# Mutating a minibinder against a phosphotransferase IICB component

Target, a putative phosphotransferase system enzyme IICB component from Pseudomonadota (possibly one domain): MTENIIGLHASLFDDDSGAPITHFVIAQYTIRTLNSPGSQAVLQGYVSQSAFQAGKRPLTSRVIDVPLVPPGGDVVQWLYELTPTVEGTDLYGSVPVTASV

Starting minibinder, 77 residues: VITLADVLIVEIRWDADDGSPSARPEPRSSVRAELRNYIKDDDDNRYRFEFELEDEDGNEDELVFVFDARTGSYEFQ

Folding the sequences together gives this model.
């Protein structure tokens, strides 16, 4: 497989401005060790993929908690794969955006 | 090898925007932990964290682990 996930597509709106927020990118992750293992992703939301690629500011962020530790591969790819499956979040059902590598 | 090993939670945070890690120990009540240092290995995405541990009797030990920022994995030294 030569495709790489570069973001998540969603259909959200910014509460303050009403602007669409359609492209989410992982900006940060956290790994908990030892007594309470788990992972967390912080995703920043942009109006569009084009806005992100042009260096525009994100409009919002989301924090996604996963009760799993990274399995040993690329952790950001793994988090992109899991985030759409986390029920109860605004990114549940989001669609991975891929690019060829 | 960890001699006080079962007492430490470390939250390892990787910030993609800054390219910098941080780690916060959460020891169990019978052990204190304090981050002394971390060192980036420029040849890869690895970071060495060094903690000083102290139990309630005043015994001291060191906890060192290497964190790989690409995979999120870690290895105790």
């Amino acid at each position: 497989m030569t495709e790489n996930i570069i973001g998540l597509h969603a259909s959200l709106f910014d509460d303050d401005s009403g602007a669409p927020i359609t492209h989410f990118v992982i900006a940060q992750y956290t790994i908990r060790t030892l007594n309470s293992p788990g992972s967390q992703a912080v995703l920043q939301g942009y109006v569009s993929q084009s806005a992100f690629q042009a260096g525009k500011r994100p409009l919002t962020s989301r924090v996604i908690d996963v009760p799993l530790v990274p399995p040993g591969g690329d952790v950001v790819q793994w988090l992109y794969e899991l985030t759409p499956t986390v029920e109860g979040t605004d990114l549940y059902g989001s669609v991975p955006v891929t690019a060829s590598v | 090898v960890i001699t006080l090993a079962d007492v430490l939670i470390v939250e390892i945070r990787w910030d993609a925007d800054d390219g910098s890690p941080s780690a916060r120990p959460e020891p169990r009540s019978s052990v204190r932990a304090e981050l002394r240092n971390y060192i980036k290995d420029d040849d890869d995405n690895r970071y060495r964290f060094e903690f000083e541990l102290e139990d309630e009797d005043g015994n001291e030990d060191e906890l060192v682990f290497v964190f790989d920022a690409r995979t999120g994995s870690y290895e105790f030294q």

The site on the target comprises strand residues Val25 to Thr33, Gln44 and Tyr46, loop residues Leu34, Asn35, Pro70 and Gly72 to Asp74, and helical residues Phe52, Val75 and Val76. Nothing here is measured: all structures and effects on binding are a model's predictions.

Each variant is made from, and compared with, the baseline, meaning the best binder so far. At first this is the starting design, which the model cannot place on the target with confidence.

1. What happens when binder Arg13, in strand 1, goes to Pro and Phe67, in strand 5, goes to Tyr, neither having established contacts? The variant underperforms in silico and is dropped. Its placement is also uncertain, so contacts cannot explain the result.

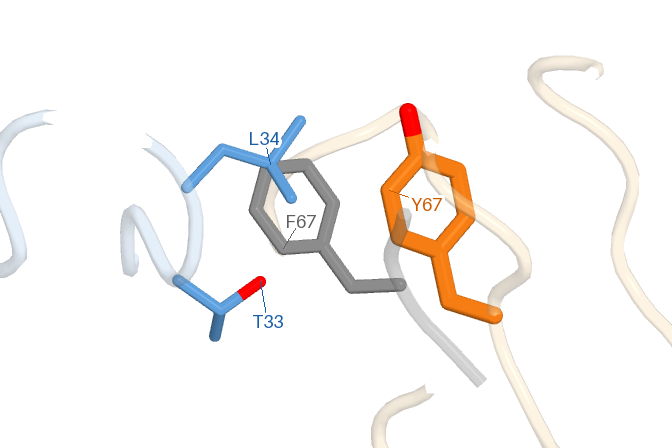
Phe67 to Tyr near target Thr33 and Leu34, with the old binder laid onto the new pose, the old side chain gray, the new one orange and target residues blue. Throughout, dashed lines are the polar contacts of just the one model drawn; only those that persist from model to model count as bonds in the text.

2. Binder Ala16 lies in a loop, with no reliable partner on the target. How does Ala16 to Leu fare? It comes out ahead in the prediction and becomes the baseline. The binder now has a defined position, with Leu16 nestled against target Ile26, Ala27, Gln28, Tyr29 and Val76 and hydrogen-bonded, backbone to backbone, with Ala27. The larger nonpolar side chain probably anchors it on this mostly hydrophobic patch.

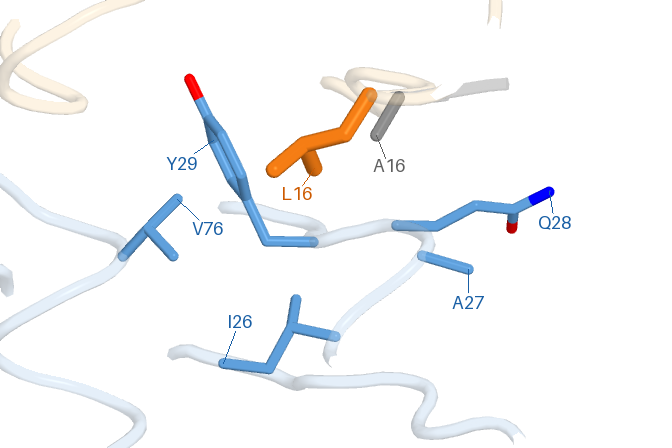
Ala16 to Leu, with target Ile26, Ala27, Gln28, Tyr29 and Val76.

3. Binder Phe67 now rests against target Tyr29. What does Phe67 to Tyr do alone? It is expected to hurt badly, and Phe stays. The model can no longer settle on a placement, perhaps because the added hydroxyl is costly to bury in a nonpolar contact.

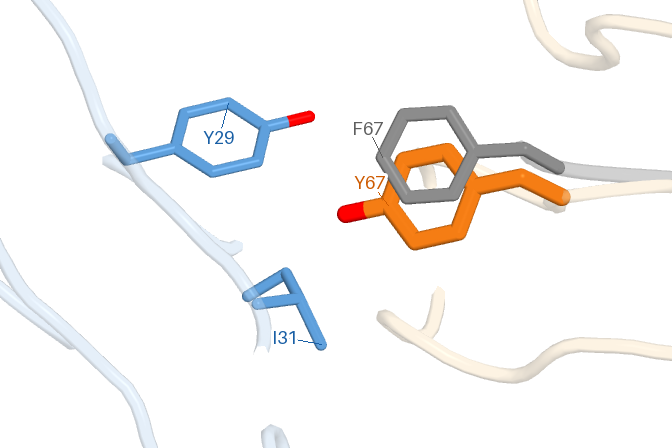
Phe67 to Tyr, laid onto the earlier pose beside target Tyr29 and Ile31.

4. In strand 1, binder Ile12 pairs its backbone with target Ile31 and leans on target Thr33. What follows from Ile12 to Asn? The variant falls far behind in the prediction and is discarded. Its position on the target becomes uncertain. Asn is polar and favors strands much less than the β-branched Ile, so both packing and strand pairing may suffer.

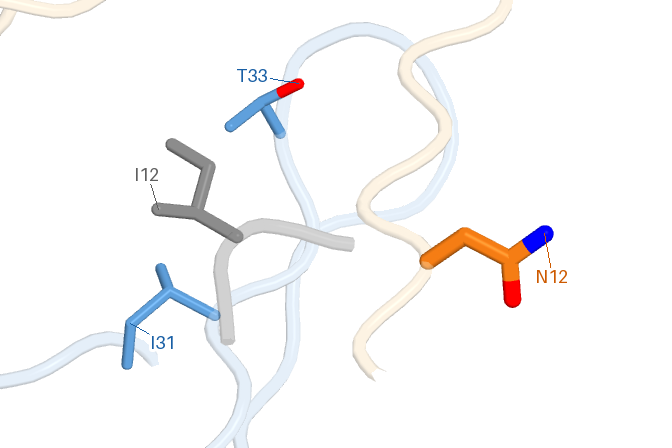
Ile12 to Asn, laid onto the earlier pose beside target Ile31 and Thr33.

5. Binder Trp14, also in strand 1, lies against target Tyr29 and hydrogen-bonds to its backbone. How does Trp14 to Tyr compare? It outperforms the baseline in silico and is carried forward. Tyr14 keeps both interactions, while binder Leu8 gains a backbone pairing with target Asn35 and binder Leu16 loses touch with target Gln28. The smaller ring may let the strand lie better along the target.

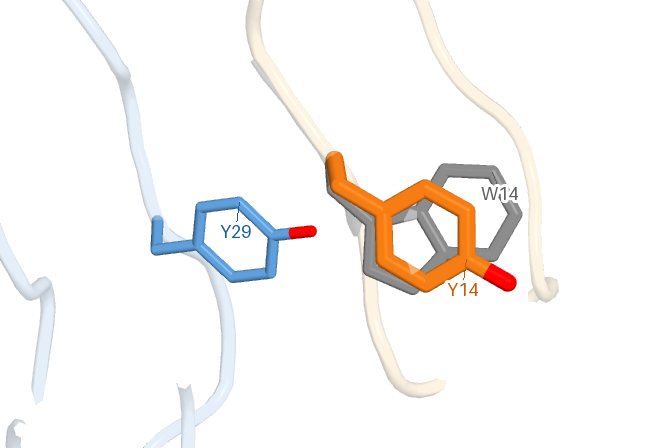
Trp14 to Tyr, with target Tyr29.

6. At the end of strand 1, binder Asp15 only grazes target Ala27 and Gln28. What is the effect of Asp15 to Met? The variant underperforms severely in silico, so Asp remains. No dependable placement survives, which such faint contacts do not explain. A short polar side chain may support the local shape where the strand meets the loop.

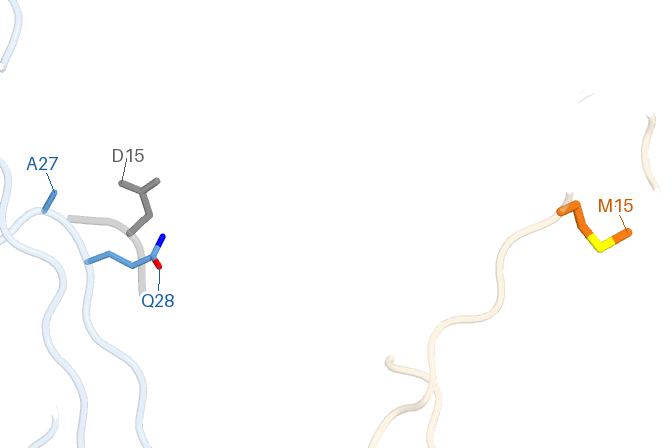
Asp15 to Met, laid onto the earlier pose beside target Ala27 and Gln28.

7. Binder Ile9, in strand 1, touches target Ser36, while Pro25, in binder strand 2, has no lasting target contact. What comes of Ile9 to Phe with Pro25 to Val? The pair is expected to help, and both join the baseline. Phe9 lies against target Arg32, and Val25 stays off the interface. Binder Glu11 trades packing against Arg32 for a salt bridge with it, although binder Arg24 brings a like charge nearby and binder Tyr74 leaves target Ile31. The gain could reflect the Arg32 contacts or a more regular strand without proline; the two mutations cannot be separated.

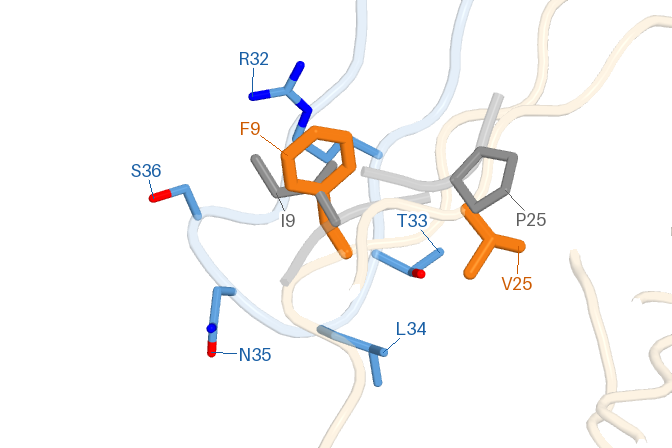
Ile9 to Phe and Pro25 to Val, with target residues Arg32 through Ser36.

8. Binder Leu8, in strand 1, and Arg70, in a loop, make backbone hydrogen bonds with target Asn35 and Val75 respectively. Do Leu8 to Ile and Arg70 to Leu change anything? The prediction is about level, and neither is kept. Both backbone pairings persist, which may explain the tolerance. Binder Tyr74 gains packing and a hydrogen bond with target Ile31, but position 8 loses its additional bond to Asn35, and binder Arg13 loses its bond to target Thr30.

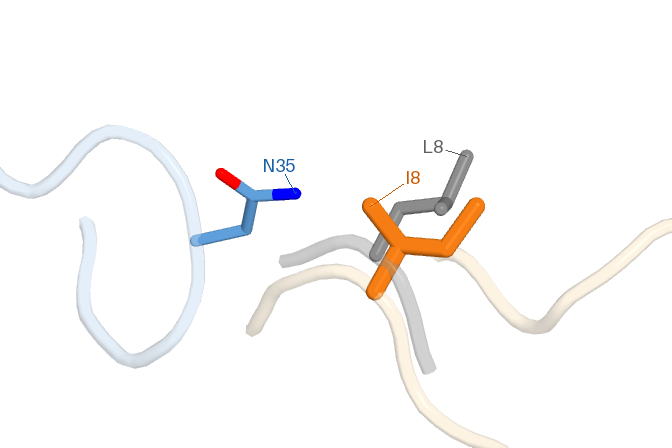
Leu8 to Ile, with target Asn35.

9. In the current baseline, binder Asp15 sits against target Gln28. How does Asp15 to Asn turn out? It roughly ties in silico, leaving Asp in place. Asn15 just brushes target Ala27 and Gln28. Taken with the Met result, this suggests that a short polar side chain matters more here than a negative charge.

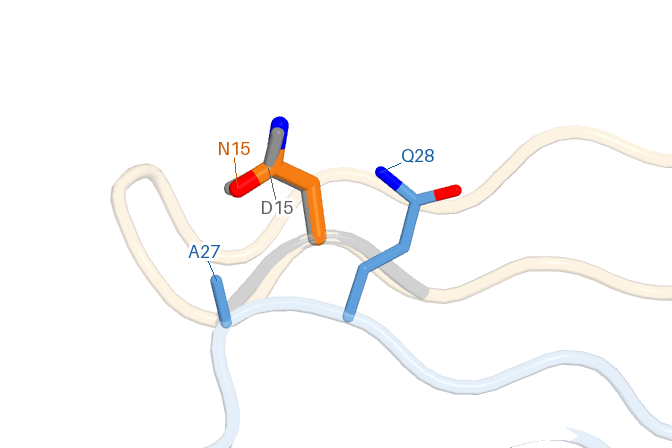
Asp15 to Asn, with target Ala27 and Gln28.

10. Along strand 1, binder Val10 bonds through its backbone to target Thr33, and binder Tyr14 pairs with and lies against target Tyr29. What about Val10 to His with Tyr14 to Met? This variant comes out behind in the prediction and is set aside. Both backbone pairings hold, and Met14 and binder Leu16 both touch Tyr29. However, position 10 loses its additional bond to Thr33, and binder Leu8, Phe9 and Arg13 lose interactions with target Asn35, Arg32 and Thr30 respectively. Removing either the strand-favoring Val or the aromatic ring could loosen the strand.

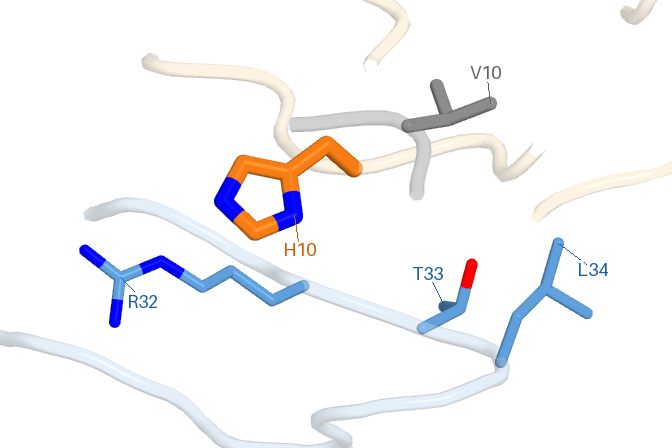
Val10 to His, with target Arg32, Thr33 and Leu34.

11. Binder Asp17, in a loop, skims target Ala27, and binder Tyr74, in strand 6, contacts target Thr33. Where do Asp17 to Phe and Tyr74 to Pro leave the design? It comes out ahead in the prediction, and both are adopted. Phe17 settles against Ala27, Pro74 hardly reaches Thr33, and binder Thr71 loses contact with target Gly73. A nonpolar ring plausibly suits the patch around Ala27 better than a carboxylate, though neither mutation is tested alone.

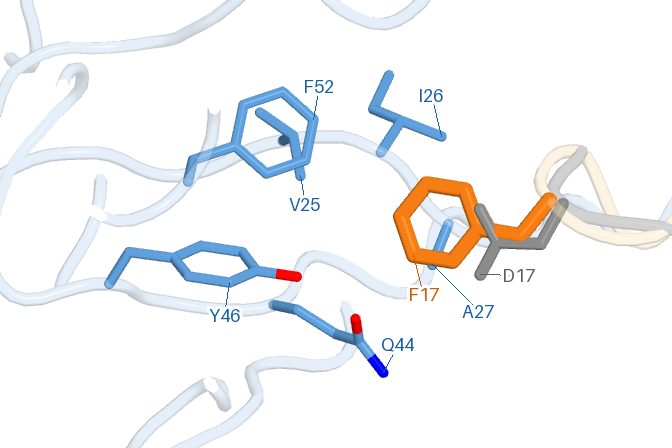
Asp17 to Phe, with target Val25, Ile26, Ala27, Gln44, Tyr46 and Phe52.

12. Binder Val7, in a loop, touches target Leu34, while binder Arg13 lies along target Gln28 and hydrogen-bonds to it and to Thr30. What do Val7 to Phe and Arg13 to Trp bring? They are expected to hurt greatly, and the baseline stands. Phe7 makes a backbone hydrogen bond to target Asn35 in place of the Leu34 contact, and Trp13 keeps Gln28 but loses Thr30. Either bulky ring may fit poorly.

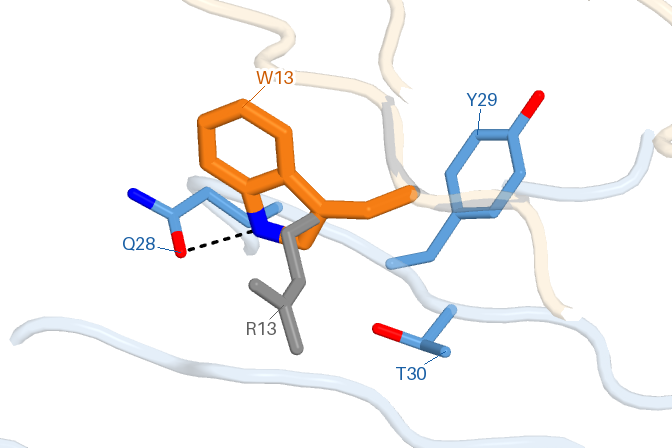
Arg13 to Trp, with target Gln28, Tyr29 and Thr30.

13. With binder Arg13 still bonded to target Gln28 and Thr30, how does Arg13 to Pro perform alone? It underperforms by a wide margin in silico and is rejected. The binder shifts, and Pro13 makes no consistent target contact. Proline cannot replace arginine's hydrogen bonds, and its constrained backbone probably distorts the pairing strand.

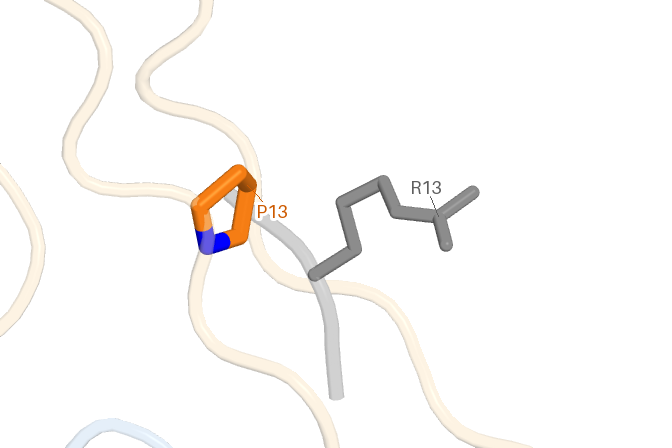
Arg13 to Pro, with the old binder laid onto the new pose and no target residue near enough to draw.

14. Binder Phe67 meets target Tyr29, and binder Arg70 pairs with the backbone of target Val75. What results from Phe67 to Trp with Arg70 to Lys? The prediction puts the variant behind, so neither is retained. Both contacts remain, Lys70 adds packing and a salt bridge with target Asp74, and binder Phe17 reaches target Val25. These gains do not explain the decline. Trp may be too large, but its effect is not isolated.

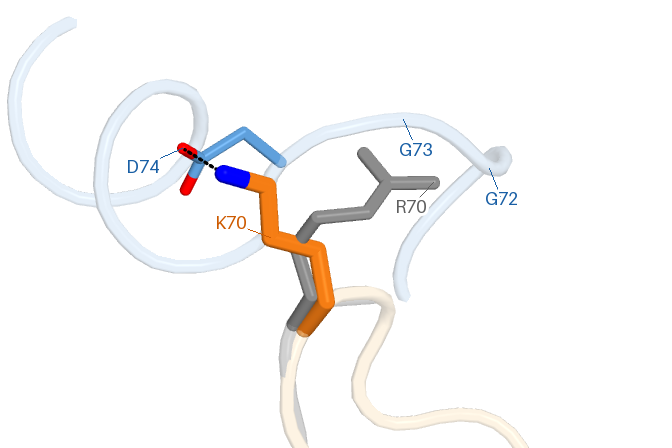
Arg70 to Lys, with target Gly72, Gly73 and Asp74.

15. Neither binder Gly19, in strand 2, nor Val66, in strand 5, keeps contact with the target. How do Gly19 to Arg and Val66 to Leu fare? They make little predicted difference and are not carried forward. Binder Phe17 picks up target Phe52, but both new side chains remain off the interface, which probably accounts for the tie.

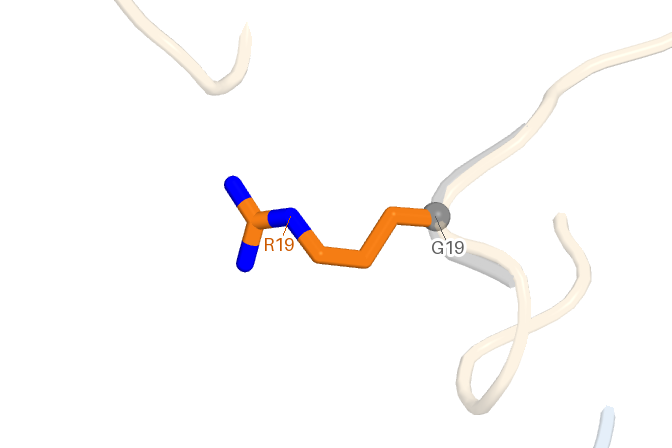
Gly19 to Arg, with no target residue near enough to draw.

16. Binder Phe67 still rests on target Tyr29. What does Phe67 to Tyr do in the present baseline? It comes out far behind in the prediction, and Phe is retained. Tyr67 keeps the contact and even hydrogen-bonds to Tyr29, so the contacts alone do not explain the loss. The new bond may fail to repay the cost of taking the hydroxyl out of water.

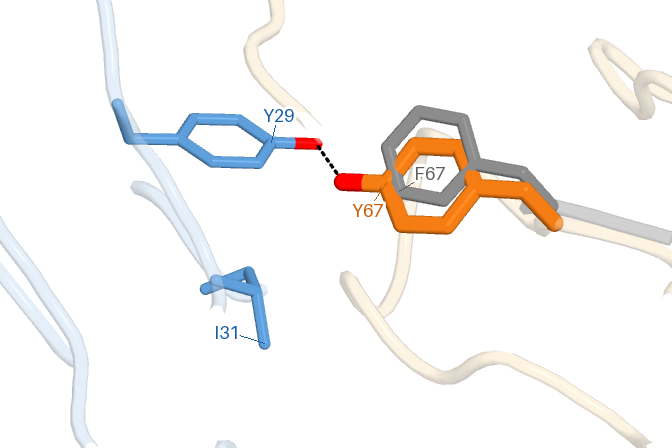
Phe67 to Tyr, with target Tyr29 and Ile31.

17. Binder Val10 meets target Thr33 through backbone pairing. What happens with Val10 to Gly? The mutation is expected to hurt substantially and is dropped. That pairing survives, but the one between binder Leu8 and target Asn35 goes, and target Arg32 parts from binder Glu11 and Arg24. Flexible glycine likely loosens this end of the strand; the variant carrying His10 loses the same Asn35 pairing.

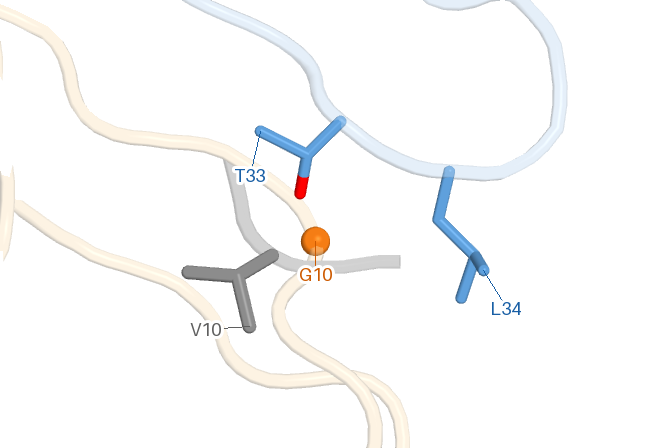
Val10 to Gly, with target Thr33 and Leu34.

18. Binder Phe9 lies against target Arg32. How does Phe9 to Gln compare? The two are about even in silico, and Phe stays. Gln9 still contacts Arg32 and adds a hydrogen bond to the backbone of target Asn35. Binder Glu11 goes from a salt bridge to simple packing with Arg32, while the like charge of binder Arg24 is no longer close. These changes may offset one another, and an aromatic ring seems unnecessary here.

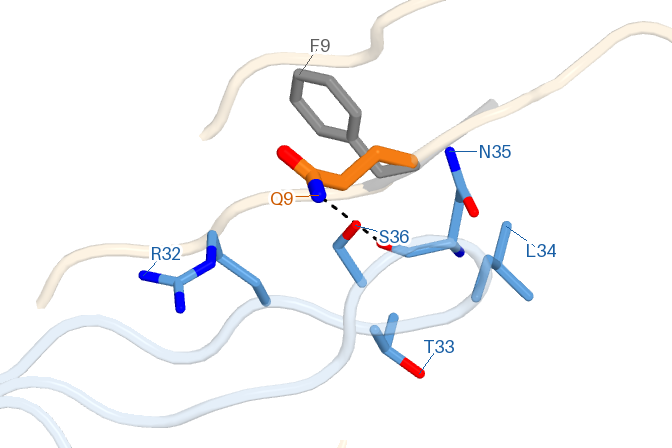
Phe9 to Gln, with target residues Arg32 through Ser36.

The best design overall carries Ile9 to Phe, Trp14 to Tyr, Ala16 to Leu, Asp17 to Phe, Pro25 to Val and Tyr74 to Pro. It far outperforms the start in silico, and its interface is predicted with confidence.

Its sequence: VITLADVLFVEIRYDLFDGSPSARVEPRSSVRAELRNYIKDDDDNRYRFEFELEDEDGNEDELVFVFDARTGSPEFQ

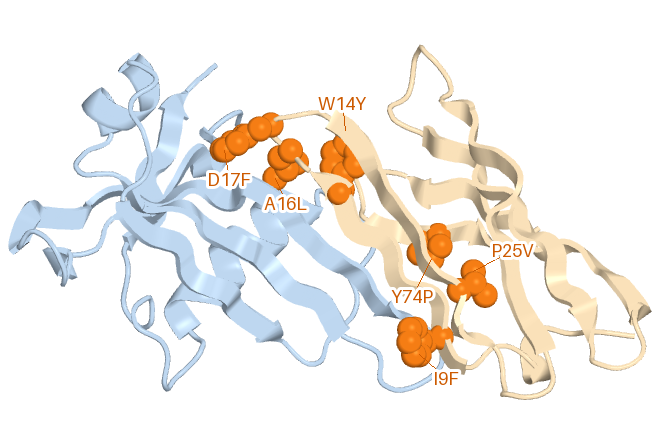
The whole final complex, with the target pale blue, the binder pale orange and side chains that differ from the start as orange spheres.

The predictions favor a binder that lays a strand alongside the target's, with the backbones of binder positions 8, 10, 12, 14 and 16 bonded to target Asn35, Thr33, Ile31, Tyr29 and Ala27 respectively. The β-branched Val10 and Ile12 appear to hold that strand in shape. Binder Leu16 supplies a hydrophobic anchor against target Ile26, Ala27 and Val76, which binder Phe17 may extend. Target Tyr29 is best served by Tyr at binder position 14 and Phe at 67.

Among the binder's polar residues, the predictions favor Arg13, which reaches target Gln28 and Thr30, and a short Asp or Asn at 15. Position 9 accepts Phe or Gln against target Arg32, while position 70 holds target Val75 through its backbone with every side chain tried.

They argue against Gly at binder position 10, Asn at 12, Pro at 13, Met at 15 and Tyr at 67. Phe at 7, His at 10, Met at 14, Lys at 70 and Trp at 13 or 67 are suspect, but only on the evidence of paired mutations. An added hydrogen bond or salt bridge does not by itself ensure better predicted binding; a well-formed pairing strand with suitably sized nonpolar contacts appears to matter more.